Substitutions in a nanobody against an OmpA-like domain

The target is an OmpA-like domain-containing protein from Oceanospirillales.

Target sequence: MSSQHGPDRHRWLISYADYMTLLCAFFIMLYSVELLDENQYKAVQEALDGMFTTSSQQLLPQPESATTVLEDNNGMMPLYQTITQQLQVFIDSNELIIEQEGEWVKIRIKADTLFPAGGWEISDEMMDIIEKLAITIRPIPNEINIAGHTDDVPISTESIVSNWDLSALRAVAVVRAFELFGIAPQRMAAMGFSYHQPIFPNNSDEHRLANRRVEILIKQGTINQPWAREENIE

Starting nanobody, numbered sequentially rather than by an antibody scheme: QVQLVETGGGLVQPGGSLRLSCTASGFTKRIYVMTWYRQAPGKQRELVAVISRDGIPYNYTDSVRGRFTISRDNTKNMVYLQMNSLKPEDTAVYYCNVYYRDSWGQGTQVTVSS

Co-folded model of the target and the binder:
Amino acid sequence: MSSQHGPDRHRWLISYADYMTLLCAFFIMLYSVELLDENQYKAVQEALDGMFTTSSQQLLPQPESATTVLEDNNGMMPLYQTITQQLQVFIDSNELIIEQEGEWVKIRIKADTLFPAGGWEISDEMMDIIEKLAITIRPIPNEINIAGHTDDVPISTESIVSNWDLSALRAVAVVRAFELFGIAPQRMAAMGFSYHQPIFPNNSDEHRLANRRVEILIKQGTINQPWAREENIE
Amino acid sequence: QVQLVETGGGLVQPGGSLRLSCTASGFTKRIYVMTWYRQAPGKQRELVAVISRDGIPYNYTDSVRGRFTISRDNTKNMVYLQMNSLKPEDTAVYYCNVYYRDSWGQGTQVTVSS
């Protein structure tokens, strides 16, 4: 309690807890969503960097113990807990994985669960999961990025000519389903990464299965400036 | 194959009411999401309302909120759209659909005119 706020971090004023951190983070730090329009572009870039960097950064800077004190300063922990509780059956059946990393709640769903082979239409069984996610996240203003990924096996169909197309269409399918359930379209972005962001090397059937996935990224707003989000809704 | 049949359209005066019905057949599995769309002459098809498997309505377009009510009967695989306080701007062909699909039935014409 004697430290004022280091990146190891503090704040009351909460919320950033503080944010400052900014501050640290702050400036580093910290400036979180203070920069209005740039926050939207930063969130997209951070999602992209975080997806690539998560495989390397998880080893270095994000020990859970270092950030535990800072988690008490915002409401995103209740959202993570709420989503996890509502989806516990699907987590227990290994249909999806939910984790919290930095500014993001990440929900990973295997593509073979969501879609038929080589297709991008959400299966009937998985529409239930999408509805439950939408019910949870619709009432809050958080940004949502949906990222599609494939394995390295080439796809060649009459309607889908590359893994770029397939991954992007799969992300779009999730975006469109969320929109049907009332998620504001201005909160969402769809991204396709083809096979270039694998979780594991594409050297076995088990690894390729894990690489075929959709990730739903919900940005935690440690400093939330509503007029910036409303400006982007236009 | 999968078939969607819309019924219940017609000519009605402003302020009147209609109830549209949609029967979905040819599905081997339970239908999770059912929707109503409409397309006015010269305009793009727009979403009117969505209803989930459990009967929870979503996503009413602003121009119909409070006037239209979507509901469903899962034992018959039917979805309904109760349209009250109809306005000339509601004149369109109304389509139902299931899930996010690009295949459409013939629709049912709703005409609201004085």
């Amino acid at each position: 309690m004697s430290s004022q706020h280091g990146p190891d971090r503090h704040r009351w004023l909460i919320s950033y807890a503080d944010y400052m951190t900014l501050l640290c983070a702050f400036f580093i730090m910290l400036y979180s969503v203070e920069l209005l329009d740039e926050n939207q572009y930063k969130a997209v870039q951070e999602a992209l960097d975080g997806m690539f960097t998560t495989s390397s950064q998880q080893l270095l800077p994000q020990p859970e113990s270092a950030t535990t004190v800072l988690e008490d300063n915002n409401g995103m922990m209740p959202l993570y807990q709420t989503i996890t509780q509502q989806l516990q059956v699907f987590i227990d059946s290994n249909e999806l994985i939910i984790e919290q990393e930095g500014e993001w709640v990440k929900i990973r769903i295997k593509a073979d669960t969501l879609f038929p082979a080589g297709g991008w239409e959400i299966s009937d069984e998985m529409m239930d999961i999408i509805e439950k996610l939408a019910i949870t996240i619709r009432p809050i203003p958080n940004e949502i990025n949906i990222a599609g990924h494939t394995d390295d096996v080439p796809i060649s169909t009459e309607s889908i000519v590359s893994n770029w197309d397939l991954s992007a269409l799969r992300a779009v399918a999730v975006v469109r389903a969320f929109e049907l359930f009332g998620i504001a379209p201005q909160r969402m972005a769809a991204m396709g990464f083809s096979y270039h962001q694998p979780i594991f090397p594409n050297n076995s059937d088990e690894h390729r299965l894990a690489n075929r996935r959709v990730e739903i990224l919900i940005k935690q707003g440690t400093i939330n400036q509503p007029w910036a989000r409303e400006e982007n809704i236009e | 194959q999968v078939q969607l049949v819309e019924t219940g359209g017609g000519l009605v005066q402003p302020g009147g009411s209609l109830r549209l019905s949609c029967t979905a057949s040819g599905f081997t599995k339970r239908i999770y999401v059912m929707t109503w769309y409409r397309q006015a002459p010269g305009k793009q098809r727009e979403l009117v309302a969505v209803i989930s498997r459990d009967g929870i309505p979503y996503n009413y377009t602003d121009s119909v909120r409070g006037r239209f009510t979507i509901s469903r009967d899962n034992t018959k695989n039917m979805v309904y759209l109760q349209m009250n306080s109809l306005k000339p701007e509601d004149t369109a062909v109304y389509y139902c659909n299931v899930y996010y699909r690009d295949s459409w039935g013939q629709g049912t014409q709703v005409t609201v005119s004085s």

All structures and binding changes here are computed predictions, not laboratory measurements.

Trial 1: what does D54→S/Y100→Q, in the binder's CDR2 and CDR3 loops, do to the starting design?

Result: predicted affinity increases. Neither old residue has a steady contact, whereas S54 hydrogen-bonds to the target's E131 and Q100 rests against its E121. Replacing an acid with a hydroxyl near a glutamate plausibly helps, though neither substitution is tested alone. The binder's R53 loses its salt bridge to target D128, but this becomes the best design so far, and both substitutions carry forward.

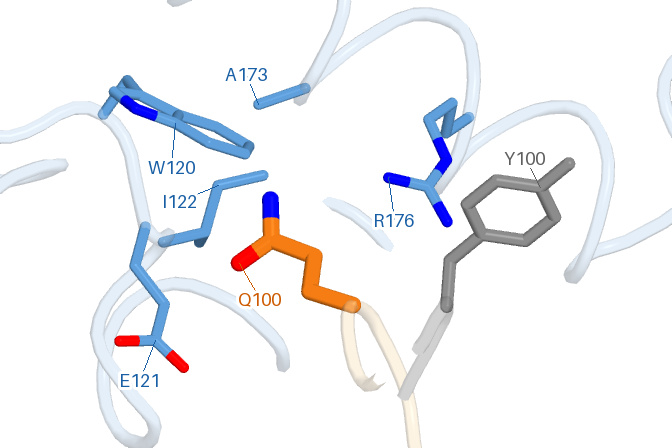
Y100→Q near target E121 and I122, with the old side chain gray, the new one orange and target residues blue. Here and below, any dashes link polar atoms that lie close in one sampled model; the discussion ignores those that don't recur across predictions.

Trial 2: how does the design respond to I31→L/P57→L, in CDR1 and CDR2?

Result: predicted affinity is essentially unchanged, and neither substitution is kept. L57 reaches the target's E131, I135 and F181, where proline had no steady contact, while position 31 gives up a faint touch on target D124. The binder shifts, and its Y32 leaves target M127 and D128, which may cancel the new hydrophobic packing.

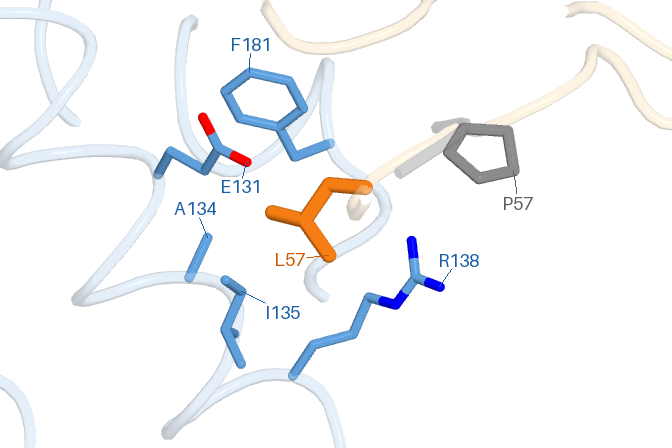
P57→L with target E131, I135 and F181.

Trial 3: what follows from I31→V/Y58→V/Y99→R, one substitution in each CDR?

Result: predicted affinity decreases, so all are dropped. The binder's Y58 hydrogen-bonds to target E131 and lies against F181, but valine only grazes the surface. Its Y99 covers target M127, A177 and L180, of which arginine retains just L180, and V31 has no steady contact. New CDR1 salt bridges in the shifted pose apparently cannot make up for the lost rings and Y32's lost hydrogen bonds.

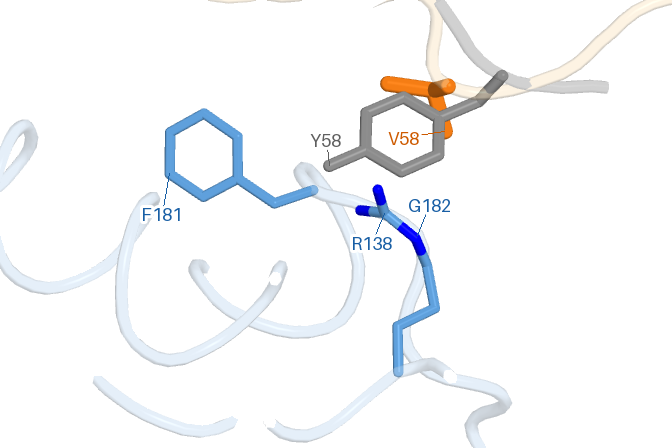
Y58→V with target R138, F181 and G182.

Trial 4: where does S52→R/R53→Y/Y99→F lead?

Result: predicted affinity decreases sharply, and the variant is discarded. No reliable complex emerges, so only the old contacts offer clues. Arginine may be too large where the binder's S52 hydrogen-bonds to target E131, and F99 lacks the hydroxyl that could bond to the backbone of target A173. The binder's R53 had only brushed target D124.

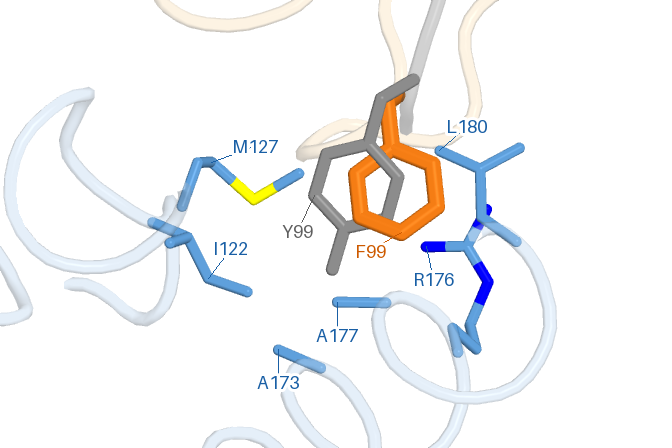
Y99→F with target M127, A173, A177 and L180.

Trial 5: what about S54→L/I56→M/Q100→G?

Result: there is a large decrease in predicted affinity, with no dependable pose, and nothing is kept. Leucine cannot make S54's hydrogen bond to target E131, and glycine removes the side chain lying against target E121. Undoing the contacts gained in trial 1 may be the cause, although methionine could also fit poorly where I56 skimmed the target.

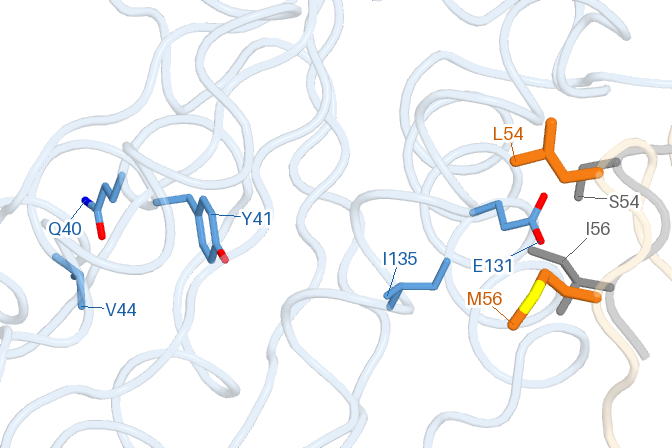
I56→M/S54→L with target E131 and I135.

Trial 6: does K29→R/V33→P/V50→Y, in CDR1 and CDR2, make a difference?

Result: predicted affinity stays about level, and the best design so far stands. Y50 extends valine's contact with target L180 to M127 and F181, P33 trades target F181 for D124, and position 29 still has no steady partner. The pose moves, giving the binder's R30 salt bridges but pulling its Y32 off target M127 and D128. Gains and losses seem to balance.

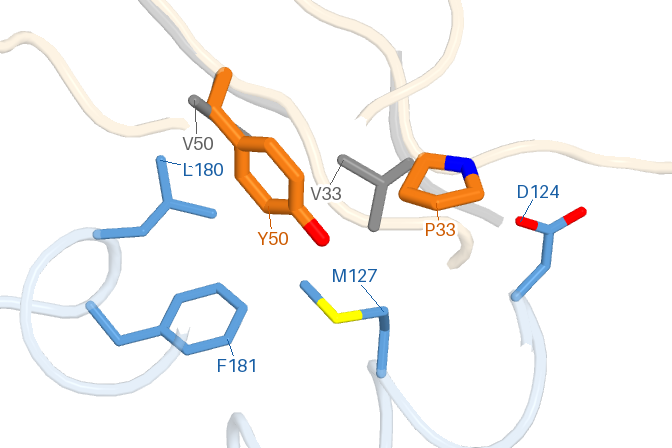
V50→Y/V33→P with target D124, M127, L180 and F181.

Trial 7: what happens with R30→H/G55→M/I56→N, in the same two loops?

Result: predicted affinity increases, making this the best design so far, with all three substitutions retained. Where I56 only skimmed target E131 and I135, N56 hydrogen-bonds to E131. An amide suits a carboxylate, so this is the likeliest explanation, though it is not isolated. H30 grazes target D124 as arginine did, and M55, like glycine, has no steady contact.

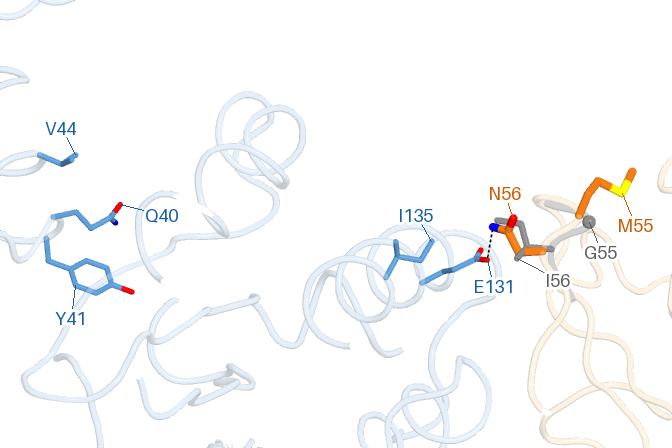
I56→N/G55→M with target E131 and I135.

Trial 8: how does I31→F/S52→E fare?

Result: predicted affinity decreases steeply, leaving no trustworthy pose, and the pair is dropped. The binder's S52 hydrogen-bonds to target E131, and glutamate would put a longer, like-charged side chain there. Repulsion is a reasonable guess, but the ring replacing I31, which lightly touched target D124, may contribute.

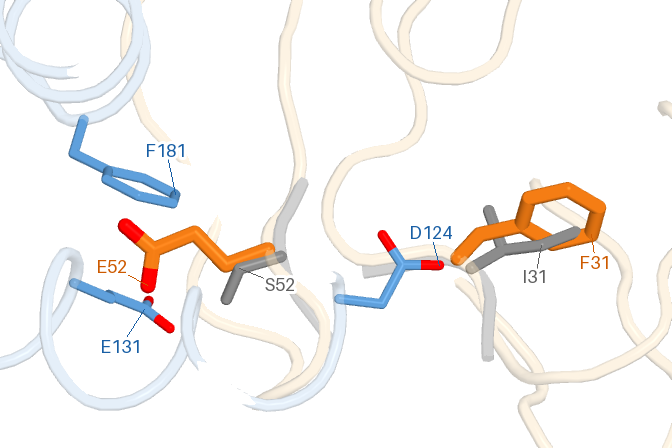
S52→E/I31→F with target D124, E131 and F181.

Trial 9: what is the effect of Y32→F/S52→G/Y99→R?

Result: a decrease in predicted affinity, so none is kept. F32 still lies against target M127 and F181 but loses tyrosine's hydrogen bonds to D128 and E131. G52 cannot make serine's bond to target E131, and R99 again holds only target L180. As the binder shifts, its N56 and N59 also lose hydrogen bonds, suggesting that these hydroxyls help position the loops.

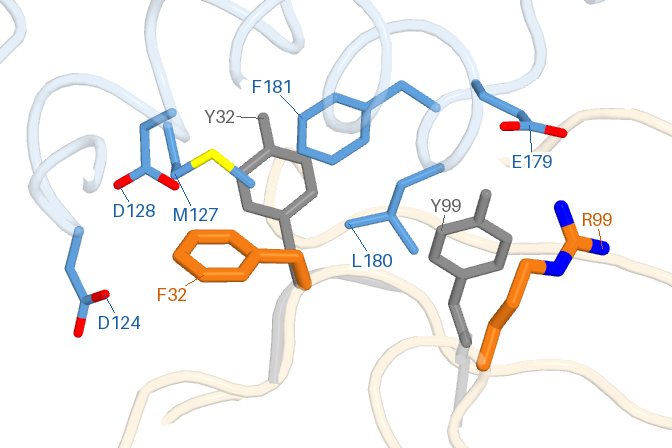
Y32→F/Y99→R with target D124, M127, D128, L180 and F181.

Trial 10: what comes of S52→T/N56→L, both in CDR2?

Result: predicted affinity decreases, and the best design so far is unchanged. T52 preserves serine's hydrogen bond to target E131 and adds packing against E131 and F181. L56, however, loses asparagine's bond and only brushes the target, while the shift takes the binder's Y32 off target F181. These losses probably outweigh what threonine adds.

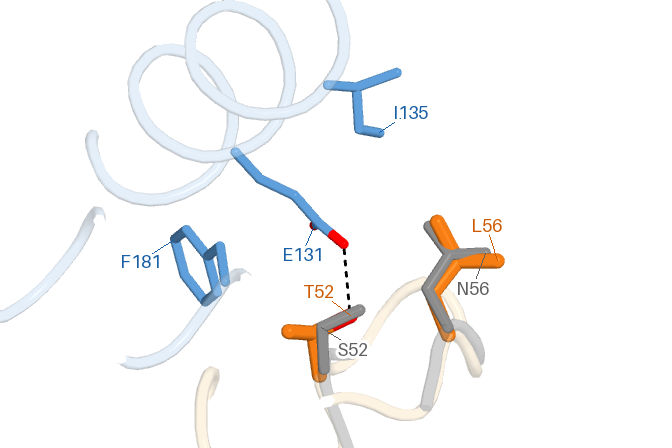
S52→T/N56→L with target E131, I135 and F181.

Trial 11: and if the pair is N56→L/P57→L?

Result: here too predicted affinity decreases, and the pair is set aside. L57 again settles against target E131, I135 and F181, but L56 has no steady contact. In the altered pose, neither position 56 nor the binder's Y58 hydrogen-bonds to target E131. N56→L is common to this trial and the previous one, which makes it the main suspect.

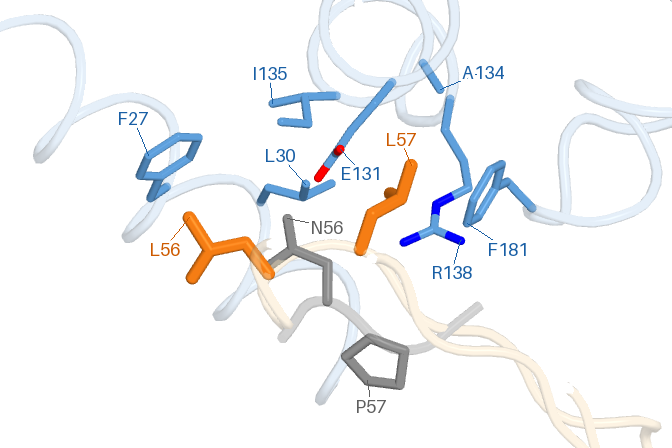
P57→L/N56→L with target E131, I135 and F181.

Trial 12: what does Y32→Q/Y58→K do, in CDR1 and CDR2?

Result: predicted affinity decreases greatly, no credible pose is found, and both tyrosines stay. Each hydrogen-bonds to target E131 and lies against F181, with Y32 also engaging target M127 and D128. Glutamine and lysine can donate hydrogen bonds, but flexible polar chains are probably poor replacements for the rings' packing.

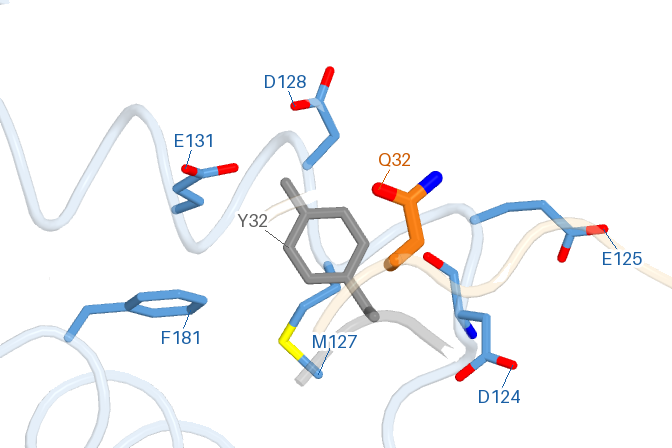
Y32→Q with target M127, D128, E131 and F181.

Trial 13: how does V33→W/S52→H/Y99→L turn out?

Result: the decrease in predicted affinity is large, with no reliable pose, so the variant is dropped. Tryptophan and histidine add bulk where the binder's V33 meets target F181 and its S52 meets E131. Leucine is shorter than the tyrosine spanning target M127, A177 and L180. Crowding, lost packing or both could be responsible.

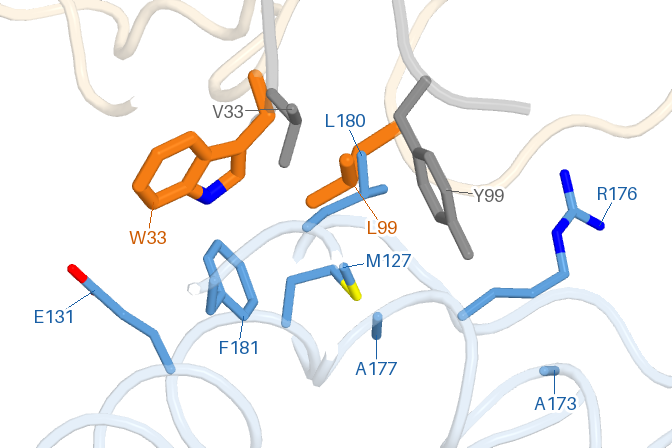
Y99→L/V33→W with target M127, A177, L180 and F181.

Trial 14: what about K29→D/V50→T/Y58→K?

Result: predicted affinity decreases markedly, no convincing complex forms, and nothing carries forward. The binder's K29 has no steady contact and its V50 only grazes target L180, leaving Y58 as the main contact replaced. As in trial 12, lysine may sit badly beside the target's hydrophobic F181 and positive R138, though it is never tested alone.

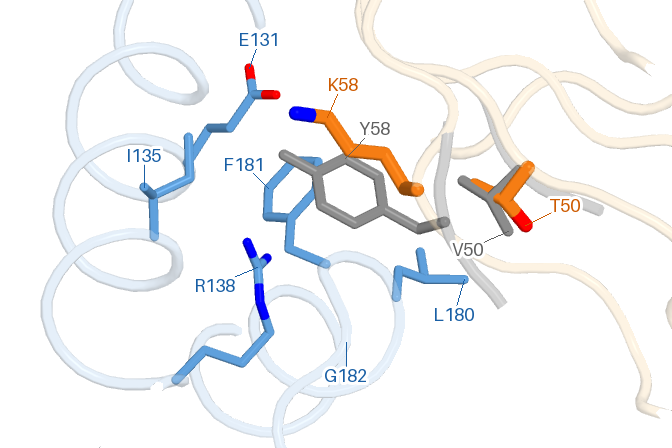
Y58→K/V50→T with target E131, R138, L180 and F181.

Trial 15: how does CDR2 respond to S52→D/N56→D/Y58→M?

Result: predicted affinity decreases drastically, again without a dependable pose, and the substitutions are discarded. The original residues all hydrogen-bond to target E131. Methionine offers no donor, and the aspartates bring negative charge toward the glutamate, so attraction plausibly turns into repulsion.

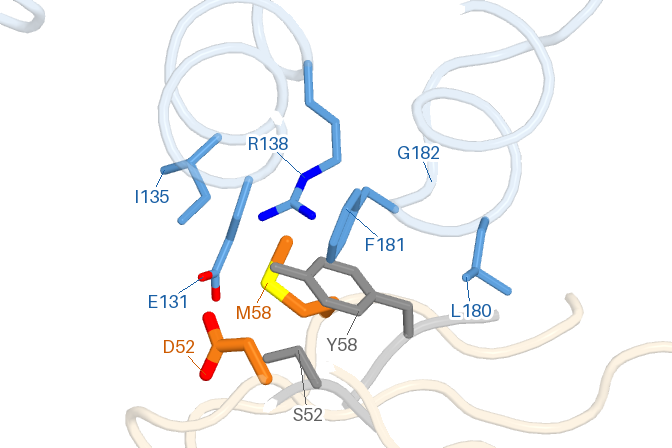
Y58→M/S52→D with target E131, R138 and F181.

Trial 16: what happens with S52→T/P57→L/Y58→T, also within CDR2?

Result: predicted affinity increases, and all three are kept. T52 maintains the hydrogen bond to target E131 and adds contact with F181, while L57 newly covers target E131, I135 and F181. T58 gives up tyrosine's contacts but hydrogen-bonds through its backbone to target R138. The binder shifts, bringing its T35 and framework L47 onto target L180 and its V50 onto F181, although N56 loses its bond to target E131. Neither S52→T nor P57→L was part of an improvement earlier, so the benefit appears to depend on the combination.

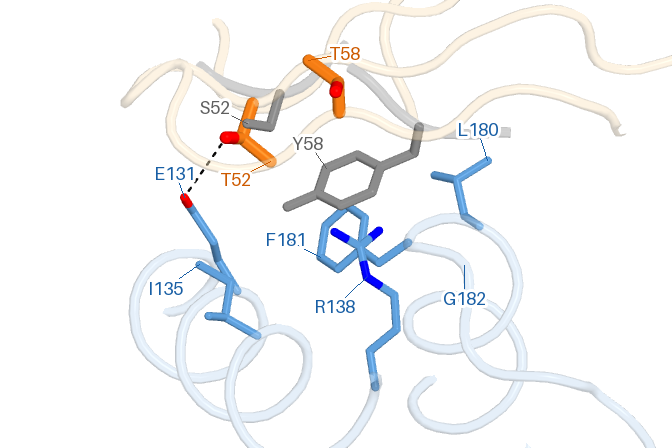
Y58→T/S52→T with target E131, R138 and F181.

Trial 16 gives the best design overall, with predicted affinity far above the start and a confidently modelled interface. It carries R30→H/S52→T/D54→S/G55→M/I56→N/P57→L/Y58→T/Y100→Q.

Final sequence: QVQLVETGGGLVQPGGSLRLSCTASGFTKHIYVMTWYRQAPGKQRELVAVITRSMNLTNYTDSVRGRFTISRDNTKNMVYLQMNSLKPEDTAVYYCNVYQRDSWGQGTQVTVSS

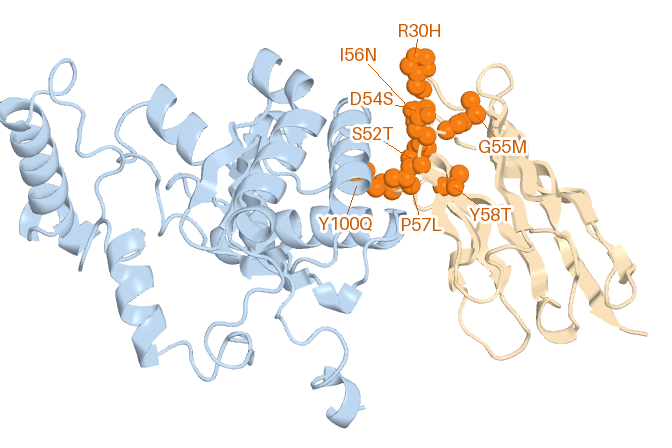
The whole final complex, with the target pale blue, the binder pale orange and side chains that differ from the start as orange spheres.

So what does this target want? The predictions favor small, neutral hydrogen-bond donors around its E131, supplied by binder T52 and S54. They favor hydrophobic cover for its helical patch of M127, I135, A177, L180 and F181, from tyrosines at binder positions 32 and 99, leucines at 47 and 57, and valines at 33 and 50. At the edges, the binder's T58 and N59 make backbone-mediated hydrogen bonds with target R138 and L180, its Q100 meets target E121 and I122, and its R101 pairs with target D124.

The predictions disfavor acids facing the target's E131 and, on the binder, bulky residues or glycine at 52, leucine at 56, lysine at 58 and replacement of Y32 or Y99. Because every trial combines substitutions, these preferences are inferences, and a residue's value can depend on its neighbors.